User: A tyrosine on one of the target's strands lies at the heart of this site. The target is a single domain-containing protein from the mojavensis species complex, and the binder is a 65-residue minibinder.

Target: MPEQRSTKPRGSSPSNRCRSSGLIFTSLWLMLLLQLATKTEGYRAIIPIDEANPGKCIYRGDLLPEGINNGIPPCQRLTCNADGSILIEGCGKLRIDKCNRGERIYPSKPFPECCLLRYKCKRPDGVPFYIERNAAEGA

Starting binder: GEEVEFDIYLPKNFGKPIVEFYTSEGIKIGHIYYDEELNEPVIVLENEKELEKLKIKKIDVFFVQ

Computed backbone of the complex, before any changes:
């Protein structure tokens, strides 16, 4: 690669401009940061073109306008492509040791904000505490 | 907490084409189709070794009206 980029990940934004590391170190750190910053917790689904209705996005019996459609429960972002295919973006869920399975606390907000999970966890003293994770974008 | 689960919500697809699923990074999870002989959806997982490396332990698909 003749071009060298230092991609600034969201989780480590304060110091990236001071790096003078070689391309090899940059590439390794980018891979590690992509793993930490990626949306491994989210998913995408692709509904292909309906041959009976080309150029139209029909979802649950309704015609979707082309482009991004928010606010469609449960917590999803739907993109109607011009050819009539539909991209669905949705949340994942984490299993966290010593915690329950989590609950969506803003289920009516647009994706990805509706993916925020709140977990009830146990301390050794029995007092519960709570953890929040956004399960769409690698929070 | 390193294990990941997906709850995937799809519209009802009686006889519709294959729906493909991916992680948000674009790694293919698998696909789903409606088996008319069984009268139920069938989920086919692909790249199971890669999914295991990502700690993806459970994939549930829900068909919504």
């Amino acid at each position: 690669m003749p071009e060298q980029r230092s991609t600034k990940p969201r989780g480590s934004s304060p110091s990236n401009r001071c790096r003078s590391s070689g391309l090899i170190f940059t590439s390794l750190w980018l891979m590690l940061l992509l793993q930490l910053a990626t949306k491994t917790e989210g998913y995408r689904a692709i509904i292909p073109i309906d041959e009976a209705n080309p150029g139209k996005c029909i979802y649950r019996g309704d015609l979707l306008p082309e482009g991004i459609n928010n606010g469609i429960p449960p917590c999803q972002r739907l993109t109607c492509n011009a050819d009539g295919s539909i991209l669905i973006e949705g949340c994942g869920k984490l299993r966290i040791d010593k915690c329950n399975r989590g609950e969506r606390i803003y289920p009516s907000k647009p994706f990805p904000e509706c993916c925020l999970l709140r977990y009830k966890c146990k301390r050794p003293d029995g007092v519960p505490f709570y953890i929040e994770r956004n399960a769409a974008e690698g929070a | 907490g390193e294990e990941v689960e997906f709850d995937i919500y799809l519209p009802k697809n009686f006889g519709k084409p294959i729906v493909e699923f991916y992680t948000s990074e674009g790694i293919k999870i698998g696909h789903i189709y409606y088996d008319e002989e069984l009268n139920e959806p069938v989920i086919v997982l692909e790249n199971e070794k890669e999914l295991e490396k990502l700690k993806i332990k459970k994939i549930d698909v829900f068909f919504v009206q």

How do they meet?

Advisor: Every structure and effect on binding here is a computed estimate, plausible perhaps, but unmeasured. The binder's first strand pairs with the backbone of target Lys93 and Arg95, and its second with target Arg44 and Ile46. Binder Phe6 and Ile8 rest against that tyrosine, Tyr43.

User: Is the P11Y/P17V/E20M/K58D variant predicted to be the better binder?

Advisor: No, it is predicted to be far worse. Originally, binder Pro11 nestles against target Ile47, Tyr59 and Arg60, Pro17 meets target Pro48, and Glu20 pairs with target Ile46, while Lys58 has no steady partner. The variant cannot be placed reliably, so the cause is unresolved.

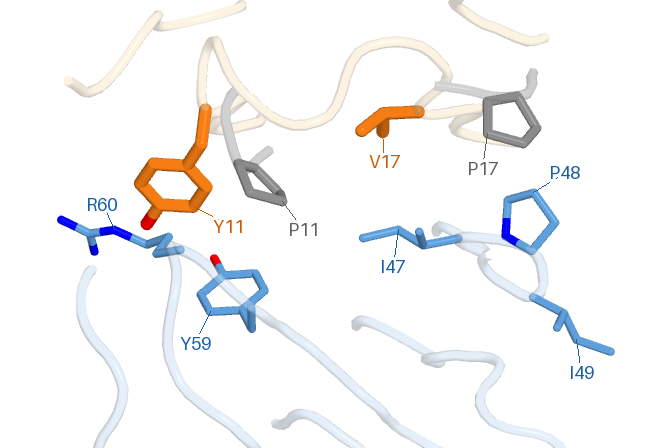
P11Y/P17V overlaid on the earlier pose near target Ile47, Pro48, Tyr59 and Arg60, with old side chains gray, new ones orange and target residues blue. Throughout, dashed lines are the polar contacts of just the one model drawn; only those that persist from model to model count as bonds in the text.

User: Is E20Q/Y22F expected to improve on the starting design?

Advisor: Yes, it is a predicted improvement and becomes the incumbent. Both second-strand positions keep their backbone bonds to target Ile46 and Arg44, and the ring still covers Ile46. Binder Ser24 gains a backbone hydrogen bond to target Arg44. Shedding a charge and a hydroxyl may suit the nonpolar isoleucine, but neither mutation is tested alone.

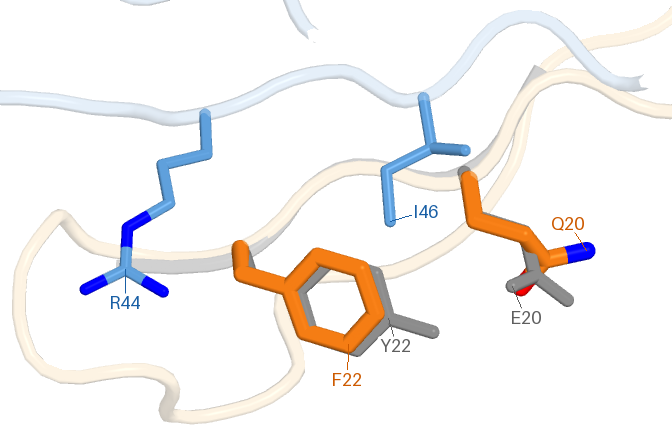
E20Q/Y22F beside target Arg44 and Ile46.

User: Would dropping D7E from the panel mean missing a better binder?

Advisor: No, predicted binding declines. Asp7, on the binder's first strand, forms a salt bridge with target Lys93. Glutamate loses it here and makes a backbone hydrogen bond to target Tyr43. Its extra carbon may misplace the charge in this setting.

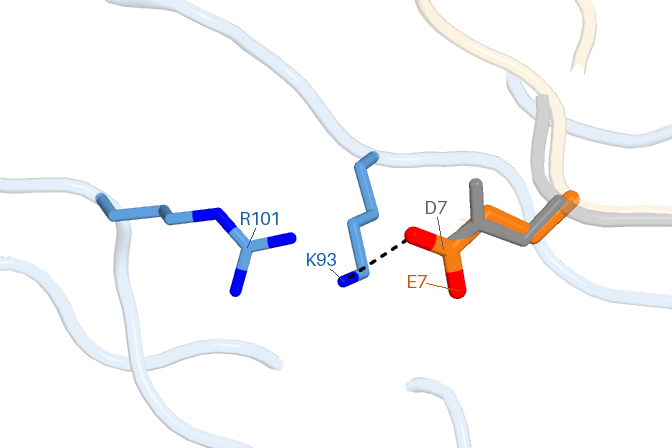
D7E with target Lys93 and Arg101.

User: Tell me plainly whether E2F/E3W/T23H/Q65Y helps or harms.

Advisor: It harms predicted binding greatly. In the incumbent, Glu2 touches target Ile96 and bridges to target Arg133, Glu3 pairs with target Arg95, Thr23 meets target Thr40, and Gln65 grazes target Arg60. The variant has no dependable pose. Bulky rings might disturb the first strand's pairing, though any of the mutations could be responsible.

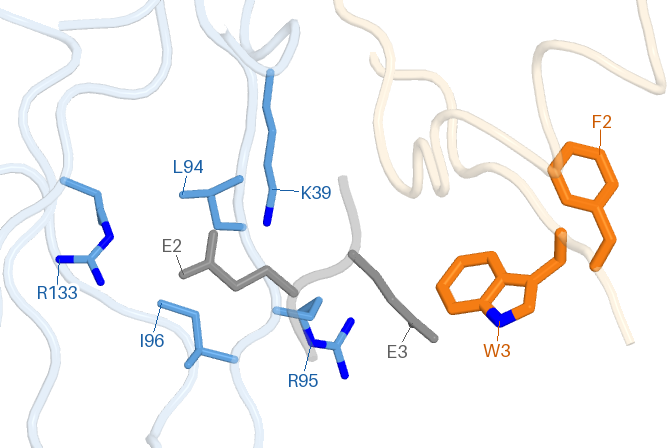
E2F/E3W overlaid on the earlier pose near target Arg95, Ile96 and Arg133.

User: Does G1K/E5W/P17V/T23H damage the interface?

Advisor: Yes, modelled binding suffers badly. Binder Gly1 normally pairs with target Asp97, while Glu5 pairs with target Lys93 and offsets the charge of target Arg95. Binder Pro17 and Thr23 touch target Pro48 and Thr40. Removing the salt bridge could contribute, but the variant's placement is too uncertain to tell.

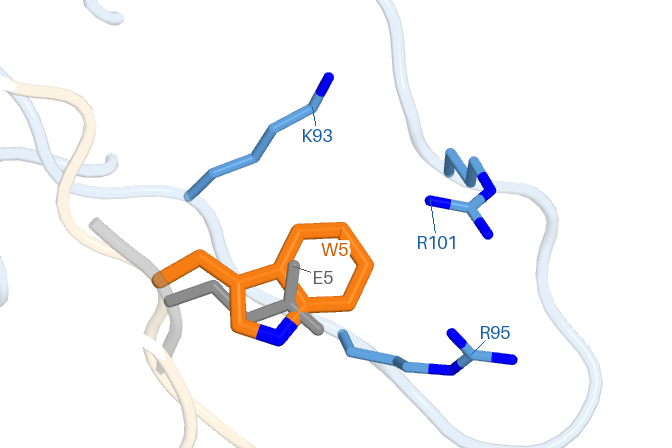
E5W with target Lys93, Arg95 and Arg101.

User: Is Q20F/V64W predicted to bind better?

Advisor: No, the prediction is far worse. Binder Gln20 pairs with target Ile46, and Val64, on the last strand, leans on target Arg60. Large aromatics may crowd these spots, although no reliable pose emerges to show it.

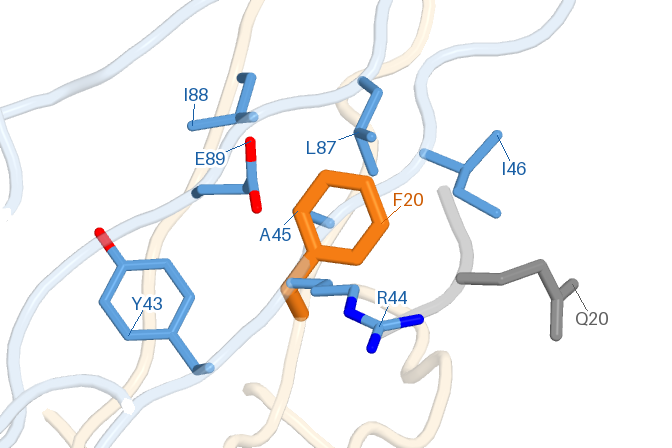
Q20F overlaid on the earlier pose near target Arg44, Ala45 and Ile46.

User: Is F6I/Y9H an improvement on the incumbent?

Advisor: No, it is a predicted step backward. Binder Phe6 spans target Gly42, Tyr43 and Gly92, whereas isoleucine reaches only Tyr43. Further along the strand, histidine keeps Tyr9's contact with target Pro74 but loses its backbone hydrogen bond to target Gln76. Either loss could matter.

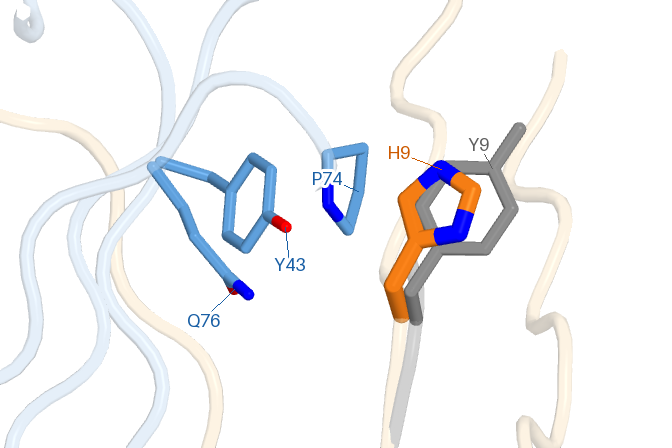
Y9H with target Tyr43, Pro74 and Gln76.

User: If I drop F6V, am I missing a better binder?

Advisor: No, expected binding falls sharply. Valine keeps target Tyr43 but loses both glycines, and a new contact between binder Val4 and target Leu94 does not compensate. Glycines leave backbone exposed, and a broad, flat ring probably covers it better than a short, branched side chain.

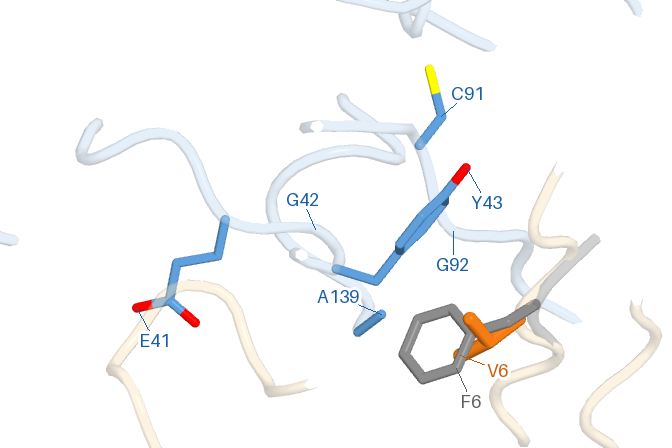
F6V with target Gly42, Tyr43 and Gly92.

User: Does Y9R/V19N help or harm?

Advisor: It does great harm in the prediction. Binder Tyr9 lies against target Pro74, and second-strand Val19 against target Ile47. Charged or polar replacements plausibly suit those nonpolar partners poorly, but the variant gives no trustworthy arrangement to inspect.

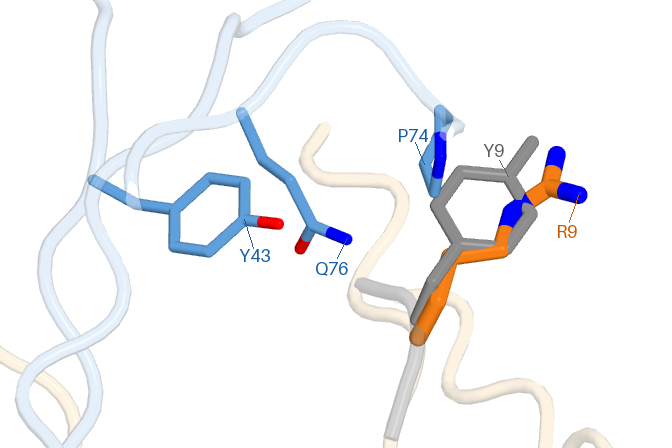
Y9R with target Tyr43, Pro74 and Gln76.

User: Does P17K damage the interface?

Advisor: No, predicted binding benefits, and P17K joins the incumbent. Proline in this binder loop touches only target Pro48, while lysine also reaches target Ile47 and Asp50. Its longer, flexible chain may cover more surface, though no salt bridge with Asp50 appears.

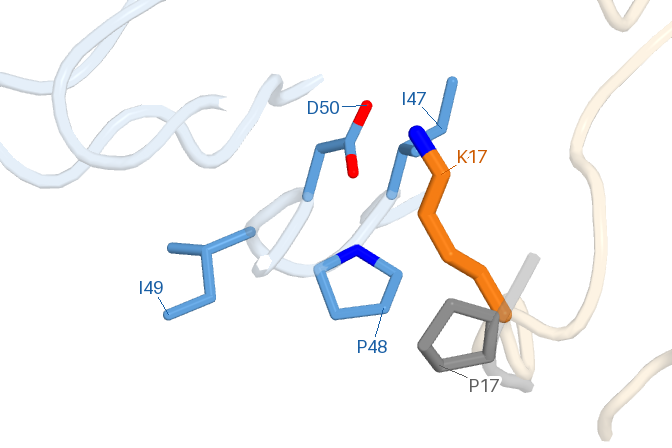
P17K near target Ile47, Pro48 and Asp50, with the old binder overlaid on the new pose.

User: Is E48W/L51T predicted to be the better binder?

Advisor: No, it is predicted to be far worse. Neither position in the binder's helix steadily touches the target, before or after. Yet the pose shifts, and binder Gly1, Tyr9 and Lys17 lose contacts with target Asp97, Gln76 and Ile47, respectively. The helix may support the binding strands indirectly.

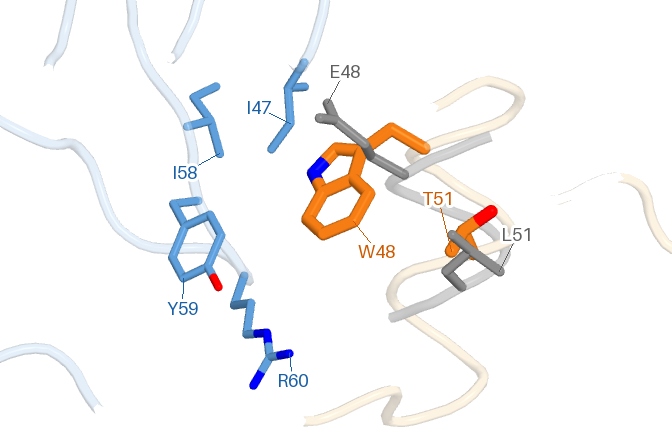
E48W/L51T with target Ile47, Tyr59 and Arg60, the old binder overlaid on the new pose.

User: Does Y9K/L10V/I18N/E40A improve on the incumbent?

Advisor: No, it is a large computed step backward. Binder Tyr9 touches target Pro74 and makes backbone hydrogen bonds to target Tyr43 and Gln76. Binder Leu10 and Ile18 only skim the target, and Glu40 has no stable contact. Losing the ring or loosening the binder's fold could explain it, but the variant's pose is unresolved.

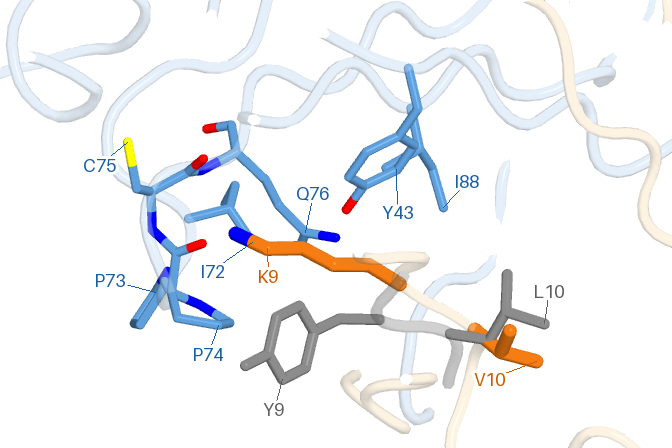
Y9K/L10V overlaid on the earlier pose near target Tyr43, Pro74, Gln76 and Ile88.

User: Would dropping V4L/D7E/E25R/L45K mean missing a better binder?

Advisor: Yes, it is predicted to bind better, and all four mutations enter the incumbent. Binder Leu4 settles against target Glu41, Gly92 and Leu94, where valine only brushes the surface. In a binder loop, Arg25 replaces a like charge near target Glu41 with a salt bridge, and neighboring Ser24 gains hydrogen bonds to target Glu41, Gly42 and Tyr43. Binder Glu7 keeps the bridge to target Lys93 this time, and position 45 stays off the interface. Fuller packing and matched charge are plausible causes, but no mutation earns individual credit.

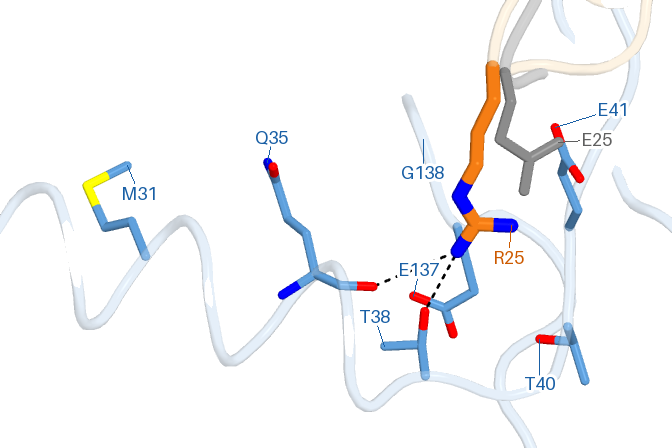
E25R with target Thr40, Glu41 and Glu137.

User: Plainly, does E5W/K17Y help or harm?

Advisor: It harms modelled binding severely. Binder Trp5 keeps the backbone pairing with target Lys93 and lies against target Arg95, but cannot form glutamate's salt bridge. Binder Tyr17 hydrogen-bonds to target Asp50, while both it and Val19 lose target Ile47. This variant alone cannot separate those effects.

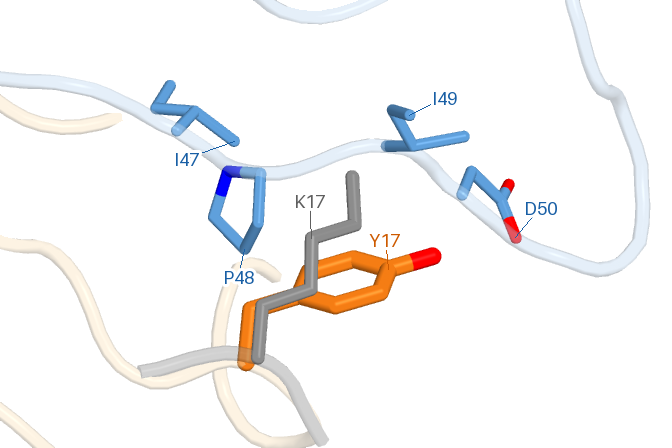
K17Y with target Ile47, Pro48 and Asp50.

User: Does K17Y alone damage the interface?

Advisor: No, predicted binding holds about level, and the incumbent keeps Lys17. Tyrosine gives up target Ile47 but hydrogen-bonds to target Asp50 and the backbone of Glu51, so positive charge seems dispensable here. That points to E5W, at least alongside K17Y, as the previous variant's problem, probably through the lost salt bridge.

User: And is E5S/F6H/I18V/T23E predicted to be the better binder?

Advisor: No, it is predicted to be far worse. It removes binder Glu5's charge and Phe6's nonpolar ring, trims peripheral Ile18, and puts an acid where Thr23 hydrogen-bonds to target Glu41. Repulsion there is plausible, but without a credible pose the blame cannot be assigned.

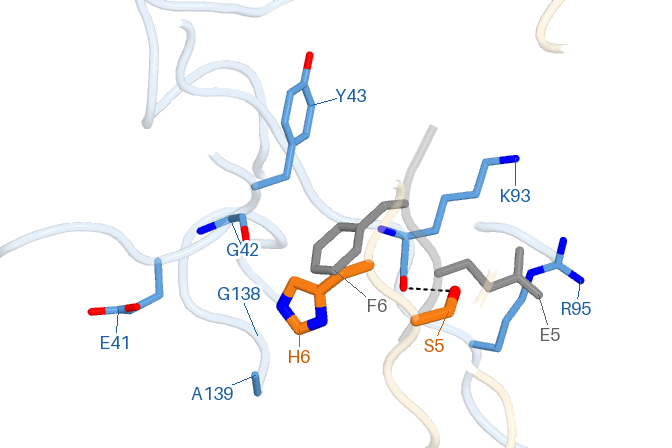
E5S/F6H with target Gly42, Tyr43, Lys93 and Arg95.

User: Returning to K17Y alone, is it any improvement once the whole interface is considered?

Advisor: No, it is predicted to be roughly equal. Like lysine, binder Tyr17 rests on target Pro48 and Asp50, while elsewhere binder Ser24 loses its bond to the backbone of target Tyr43. The gains and losses appear to cancel.

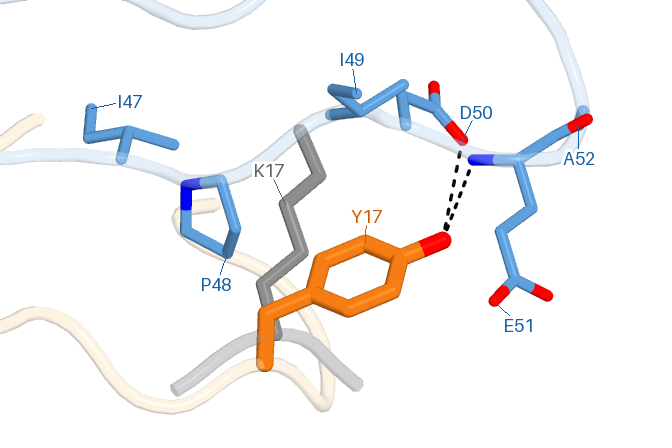
K17Y with target Ile47, Pro48, Asp50 and Glu51.

User: Would leaving out F6Q/F21Y cost me a better binder?

Advisor: No, computed binding declines. Binder Gln6 trades the ring's broad packing for a hydrogen bond to target Gly42, and second-strand position 21 moves from target Ala45 to Tyr43. Binder Thr23 and Ser24 lose bonds to target Glu41, although Glu7 gains a bridge to target Arg101. This fits a preference for Phe6, but F21Y may contribute.

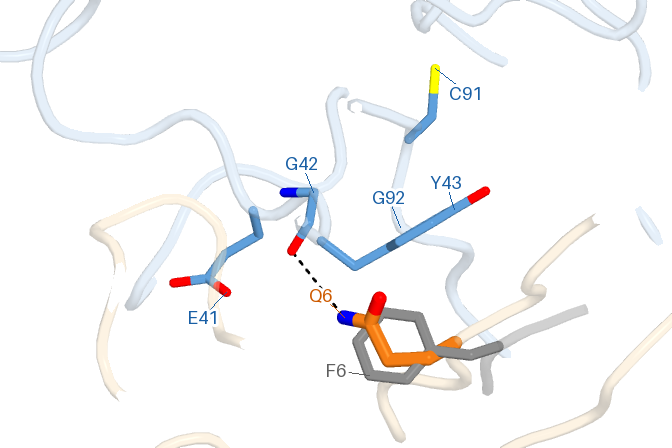
F6Q with target Gly42, Tyr43 and Gly92.

User: Which design comes out best overall?

Advisor: The one carrying V4L/D7E/P17K/E20Q/Y22F/E25R/L45K, which is predicted to bind far better than the start, with a confidently modelled interface.

Final binder: GEELEFEIYLPKNFGKKIVQFFTSRGIKIGHIYYDEELNEPVIVKENEKELEKLKIKKIDVFFVQ

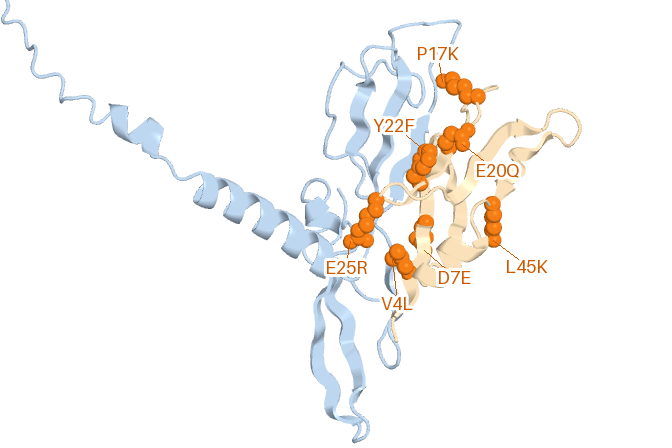
The final complex, with the target pale blue, the binder pale orange and side chains that differ from the start as orange spheres.

User: What does this target want from a binder?

Advisor: The predictions favor two binder strands paired with the target's backbone, one along Lys93 to Asp97 and the other along Gly42 to Ile46. On the first, they favor Phe6 over target Tyr43 and the nearby glycines, Tyr9 against target Pro74, and acids at positions 5 and 7 facing target Arg95 and Lys93. On the second, the best design has nonpolar Val19, Phe21 and Phe22 against target Ala45 to Ile47. Binder position 17 does well with lysine or tyrosine reaching target Asp50. Binder Leu4 and Arg25 beside target Glu41 are favored as part of a group.

The predictions argue against shrinking Phe6, putting tryptophan at position 5, or making D7E alone. They also counsel caution with several bulky additions at once, and with changes to the binder's helix, even where it makes no steady contact with the target.